Sequence variants of a nanobody against a DUF3368 protein

The target is a DUF3368 domain-containing protein from Oscillatoriophycideae.

Target sequence: MIIVSNTTPLSQLAKVGQLNLLQKLFGKIIIPQEVYNEVTTGNHRAAAVVPTAQWIEVFTIQSPAQLLQLQIQFKLDLGEAATIILAEELKANRVLIDEKLGRKLDFY

Starting nanobody, numbered sequentially along the chain: EVQLVESGGGLVQPGRSLTLSCAASGFTFSRANLGWYRQAPGKQRELVAAIYITGTWYADSVKGRFTISRDNAKNSIYLQMNSLRPEDTALYYCAAASSSTRAGYWGQGTQVTVSS

Folding the sequences together gives this model.
Amino acid sequence: MIIVSNTTPLSQLAKVGQLNLLQKLFGKIIIPQEVYNEVTTGNHRAAAVVPTAQWIEVFTIQSPAQLLQLQIQFKLDLGEAATIILAEELKANRVLIDEKLGRKLDFY
Amino acid sequence: EVQLVESGGGLVQPGRSLTLSCAASGFTFSRANLGWYRQAPGKQRELVAAIYITGTWYADSVKGRFTISRDNAKNSIYLQMNSLRPEDTALYYCAAASSSTRAGYWGQGTQVTVSS
Repeated sequence: MIIVSNTTPLSQLAKVGQLNLLQKLFGKIIIPQEVYNEVTTGNHRAAAVVPTAQWIEVFTIQSPAQLLQLQIQFKLDLGEAATIILAEELKANRVLIDEKLGRKLDFY
Repeated sequence: EVQLVESGGGLVQPGRSLTLSCAASGFTFSRANLGWYRQAPGKQRELVAAIYITGTWYADSVKGRFTISRDNAKNSIYLQMNSLRPEDTALYYCAAASSSTRAGYWGQGTQVTVSS
């Protein structure tokens, strides 16, 4: 089972000390490098956990050609666009995203 | 206020070269994805070249002829266009997407005309 996640689910669960719930539910999750960079810089609560969580795998998107177009066409930030591209590249079974991003993708 | 200002367009003969410039302001340039689009008369705007933190991308129609580059100190990107062809005739737009916002930005465009 391939599960790809954006930043928001990680940051929200980390705020409430429940990030390990993702491990219990899914075993492993995958994030793009762009999401990892966002989480590990600044003052995210997830920054203390994500670098050491062996059950969170970090992948580099292979075909970044769509980043700029997705950001402009769907008005996405970098992490959001990278998550969509990685999920498509990996044929992900599930994508963990917030409701606002999900609404944008439903119109696609 | 975000601004993207293109320059360097003009009329050139086939086989010649031009360099387009785009000066940016009003956002964090070093973290942005940027690129050049073009729109020929009667056609849809198409991405020609893009520059990311992780590398560059080119449309097949310009690979080997066009080179995109970035100068973070000058908040500028460039498009070196070599071996120009009549089909490269278009209005060329600079475009940017910030890493921290959901806003995309466009310049006003600079005309490139390749004709004998």

All structures and binding outcomes here are predictions, with no affinity measurements behind them.

What does N33L/S99Y, in the binder's CDR1 and CDR3, do to the starting design? Predicted affinity stays about the same. Binder N33 hydrogen-bonds to target Q71, whereas leucine gives up that bond and lies against the target's helical P64, L67 and L68. Binder Y99 keeps the serine's contact with target L78 and also reaches E34. Gains and losses may cancel, and the start remains the running best.

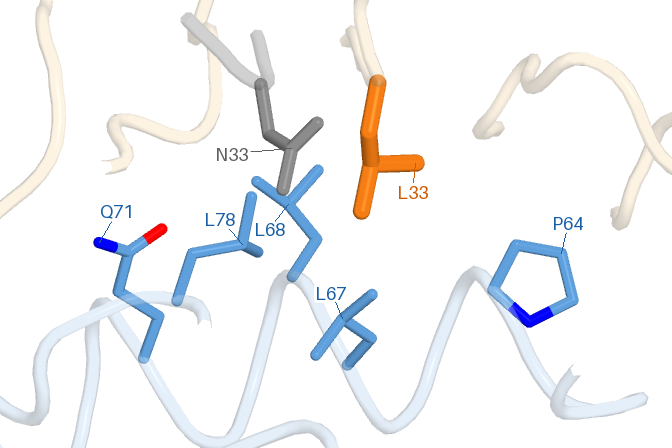
N33L is shown with the old side chain gray, the new one orange, and target P64, L67, L68, Q71 and L78 blue. Here and below, any dashes link polar atoms that lie close in one sampled model; the description keeps to bonds found in a majority of the models.

How does G35M in CDR1 fare? It is predicted to impair binding. Binder G35 only grazes target L68, and with methionine there the complex has no reliable modelled arrangement. A long side chain may not fit at this position, so glycine stays.

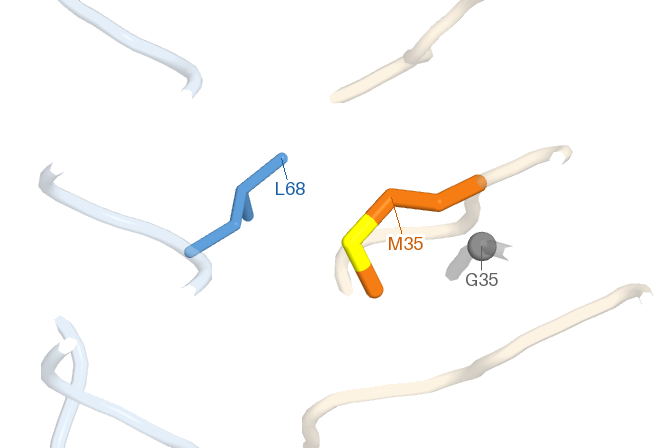
G35M is shown beside target L68.

What follows from exchanging one aromatic ring for another with W57Y in CDR2? The variant performs about like the running best in silico. Both rings rest on target A65, suggesting that either can cover this small methyl group. The binder keeps W57.

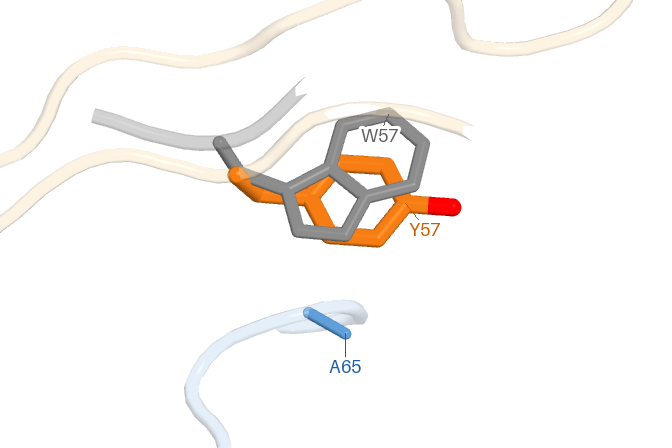
W57Y is shown with target A65.

What is the effect of A97T in CDR3? Predicted affinity decreases. Binder A97 sits against target Q71, while the threonine variant cannot be placed on the target with confidence. A branched side chain may crowd a spot that suits a methyl group, and alanine is retained.

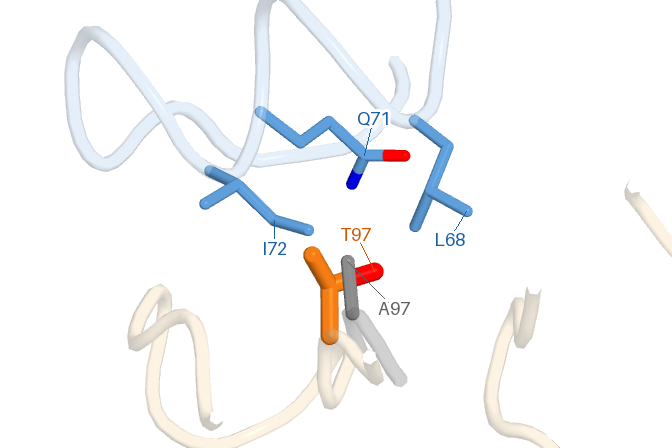
A97T is shown with target L68, Q71 and I72.

How does the design respond to G104S, also in CDR3? The modelled interface improves, and this variant becomes the running best. Serine, like glycine, only brushes target I72, so its own contacts do not explain the result. Binder framework residue Y37 now packs against I72, however, which suggests an indirect effect, perhaps from a less flexible loop.

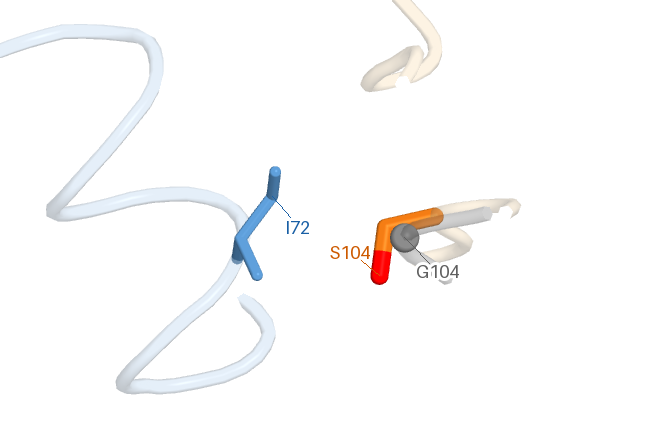
G104S is shown beside target I72.

What happens when CDR2 takes A50Y/Y52F? Predicted affinity decreases sharply. In the running best, binder A50 meets target L68 and binder Y52 covers target P64 and A65, but the variant has no dependable bound structure. Added bulk at position 50, the missing hydroxyl at 52, or both could be responsible. Neither substitution is kept.

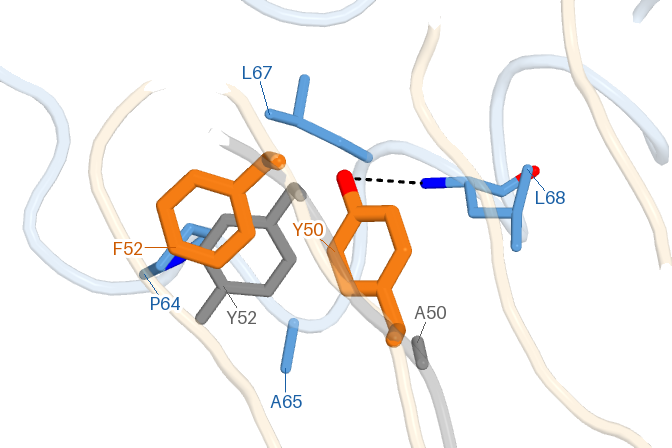
A50Y/Y52F is shown with target P64, A65, L67 and L68.

What about G35S/S100D, spanning CDR1 and CDR3? The pair is expected to reduce affinity greatly and is dropped. Binder G35 and S100 lie at the edge of contact with target L68 and D77, respectively, and the variant's placement is uncertain. Serine might crowd position 35, as proposed for methionine, and aspartate might repel target D77, but this trial cannot separate the two.

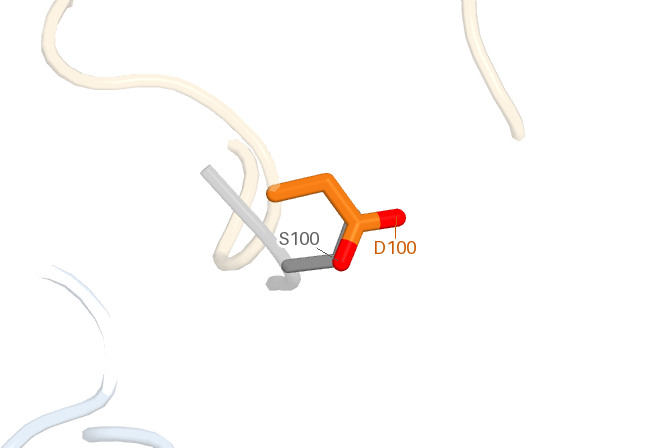
S100D is shown with the old binder laid onto the new pose and no target residue near enough to draw.

How does R102Y in CDR3 compare with the running best? It underperforms in silico. Binder R102 lies along target loop residues K75 and L76 and forms a salt bridge with E80, although it is near the target's positive K104. Tyrosine contacts target K75, L76, D77 and E80 and hydrogen-bonds to E80 and K100, while binder Y52 gains hydrogen bonds to the target backbone. These additions apparently do not replace the charge pairing, so arginine stays.

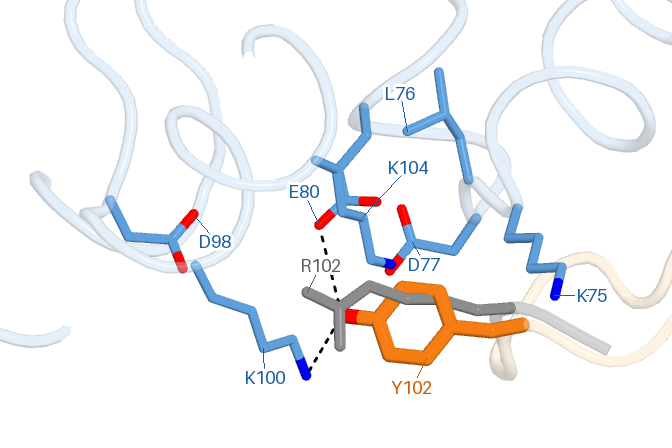
R102Y is shown among target K75, L76, D77, E80, D98, K100 and K104.

And if R102D reverses the charge? Predicted binding is essentially unchanged. Aspartate keeps contact with target L76 and loses the bridge to E80, but forms a salt bridge with target K104, previously a like-charged neighbor. This patch offers both charges, so a side chain of either sign seems able to find a partner. The running best retains R102.

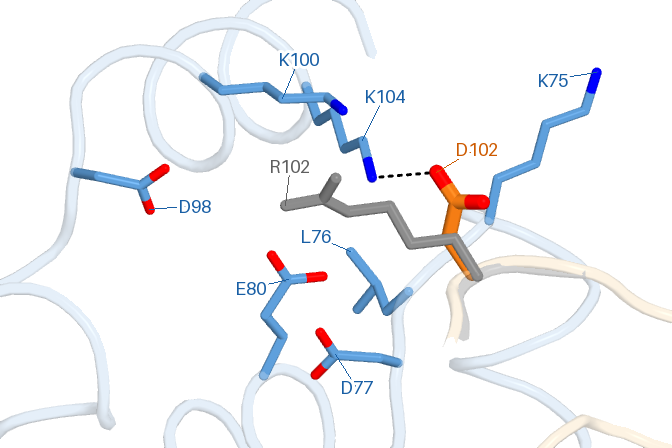
R102D is shown among target K75, L76, D77, E80, D98, K100 and K104.

What comes of G55W/S99G, in CDR2 and CDR3? The pair is expected to enhance affinity, and both substitutions join G104S in the running best. Binder G55 has no lasting target contact, whereas tryptophan settles against target P64, whose ring suits an aromatic face. Glycine at binder position 99 largely withdraws from target L78, while binder Y52 gains packing with target L78 and E34 and a hydrogen bond to E34. Removing the serine may make room for Y52, but neither substitution can be credited alone.

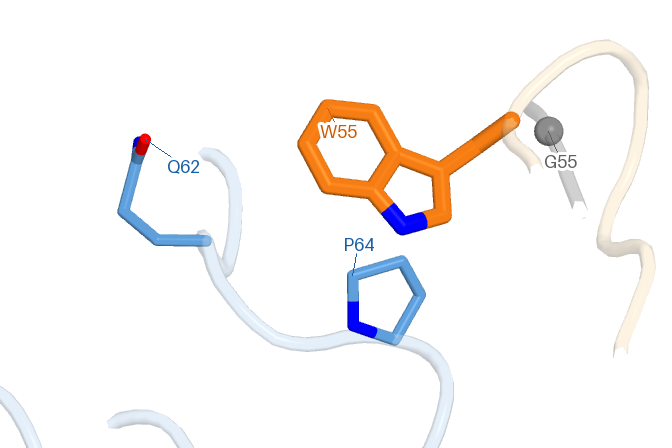
G55W is shown with target Q62 and P64.

Where does A95V/S104G in CDR3 leave the design? The modelled interface deteriorates, and the pair is set aside. Binder V95 engages target I72 more fully than alanine does, but binder S104, which by now packs against I72, gives way to a glycine that hardly reaches it. Binder Y37 also loses I72, and the backbone of binder S98 loses its hydrogen bond to target Q71. The earlier G104S trial points to the loss of serine as a likely cause, though valine may contribute.

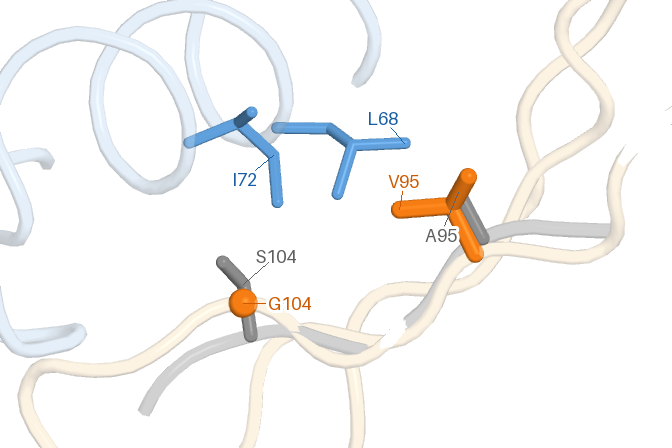
A95V/S104G is shown with target L68 and I72.

How does R102Y behave now that the binder carries W55 and G99? It is again predicted to impair binding and is not adopted. Tyrosine touches target L76, D77 and E80 but loses K75, and a hydrogen bond replaces the salt bridge to E80. The repeated result supports a preference for charge here.

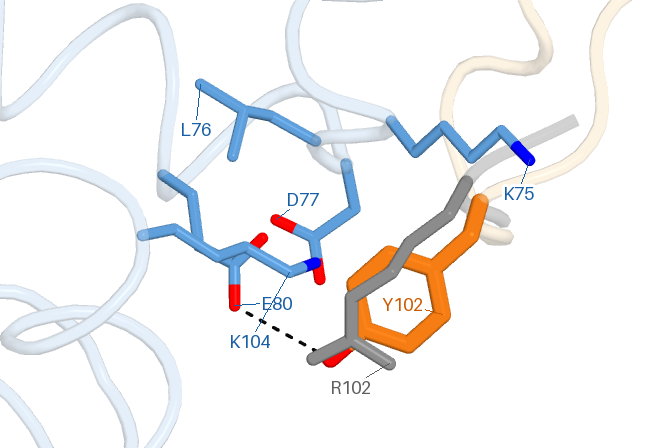
R102Y is shown with target K75, L76, D77, E80 and K104.

What does the combination G99S/R102Y do? Predicted affinity decreases, leaving the running best unchanged. Binder position 99 only skims target L78 as either glycine or serine. Binder Y102 keeps contact with target K75 this time but still trades the E80 salt bridge for a hydrogen bond. Since R102Y alone also underperforms in silico, the serine's effect is unresolved.

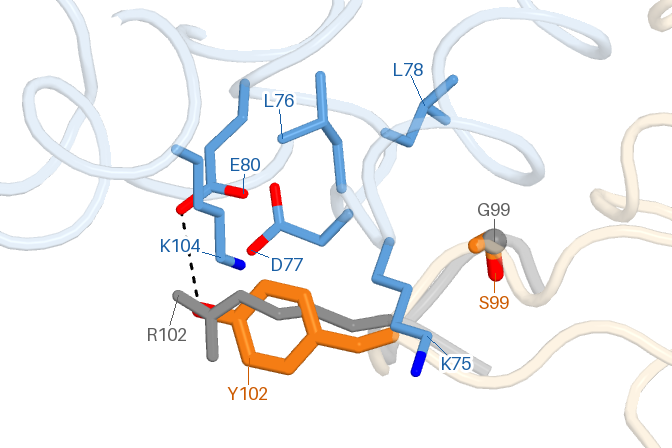
G99S/R102Y is shown with target K75, L76, D77, L78, E80 and K104.

What if Y52L puts an aliphatic side chain in CDR2? The variant underperforms in silico by a wide margin. Binder Y52 hydrogen-bonds to target E34 and packs against E34, P64, L67 and L78, whereas leucine makes only glancing contact with L67 and L78. Binder W55 picks up target A65, which does not compensate. The site appears to favor tyrosine's broad ring and polar tip, and Y52 stays.

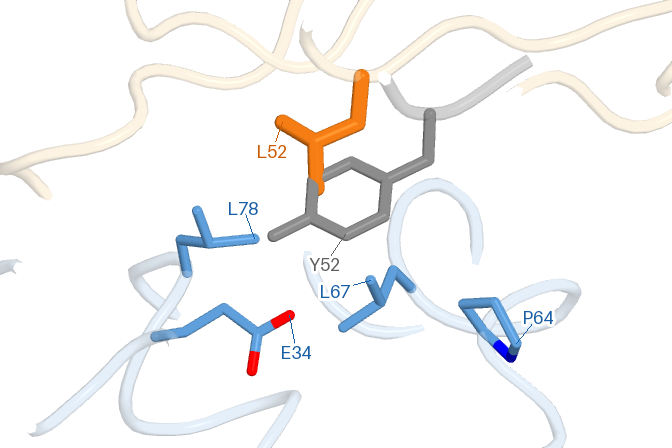
Y52L is shown with target E34, P64, L67 and L78.

What does N33T in CDR1 do? Predicted affinity increases, giving a new running best. Binder N33 at this stage just rests against target L68, while threonine packs against P64, L67 and L68 and hydrogen-bonds to Q71. Binder A50 also gains target P64 and A65, and binder W55 reaches target Q62. With both a methyl and a hydroxyl, threonine plausibly combines the packing seen for leucine in the first trial with a bond that leucine cannot make.

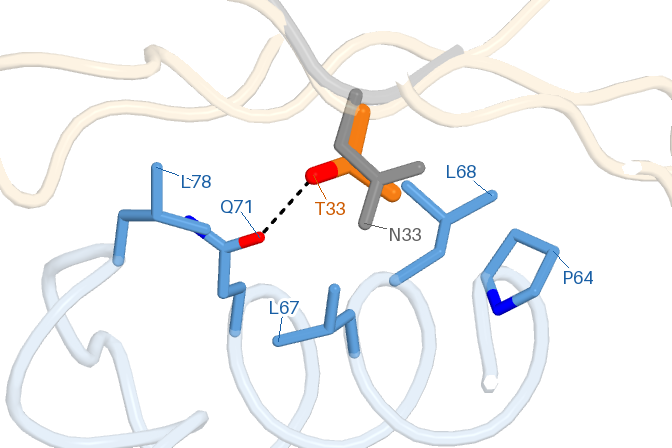
N33T is shown with target P64, L67, L68, Q71 and L78.

How does the neighboring substitution L34R fare? It is predicted to impair binding severely and is discarded. Neither side chain does more than graze target L68, yet binder T33 and A50 lose target P64, and binder L47 loses target A65. This position usually points into the nanobody core, so a buried charge may distort the binding surface from behind.

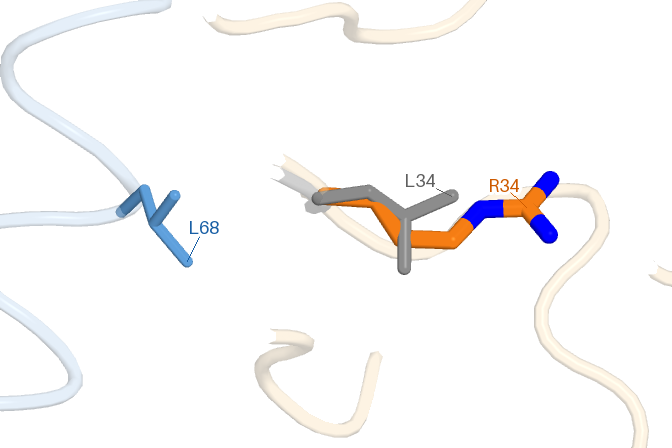
L34R is shown with target L68.

The best design overall carries N33T/G55W/S99G/G104S. It far outperforms the start in silico, and its interface is predicted with confidence.

Its sequence is: EVQLVESGGGLVQPGRSLTLSCAASGFTFSRATLGWYRQAPGKQRELVAAIYITWTWYADSVKGRFTISRDNAKNSIYLQMNSLRPEDTALYYCAAASGSTRASYWGQGTQVTVSS

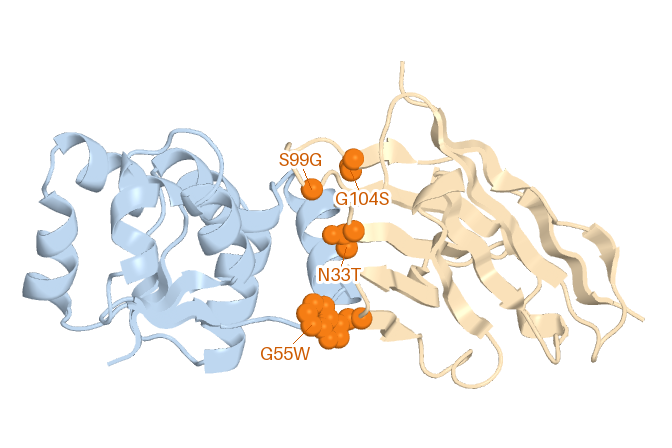
The whole final complex is shown with the target pale blue, the binder pale orange, and side chains that differ from the start as orange spheres.

The predictions favor a binder that covers the target's helical surface from P64 to I72 with aromatic and compact side chains. Binder Y52 spans target P64, L67 and L78 while bonding to E34, and binder T33 combines packing with a bond to target Q71. Binder W55, favored together with G99, covers target Q62 and P64, and either tryptophan or tyrosine serves at binder position 57. Framework residues Y37, L47 and W106 add nonpolar contacts along the helix, and the binder's S98 backbone bonds to target Q71. Serine is preferred to glycine at binder position 104, and position 102 does best with a charge, either arginine facing target D77 and E80 or aspartate facing target K104.

On the binder, the predictions disfavor tyrosine at 102, leucine at 52 and arginine at 34. They also argue for keeping G35, A97 and, less certainly, A50 small, since each variant that enlarges one of them loses a reliable modelled fit to the target.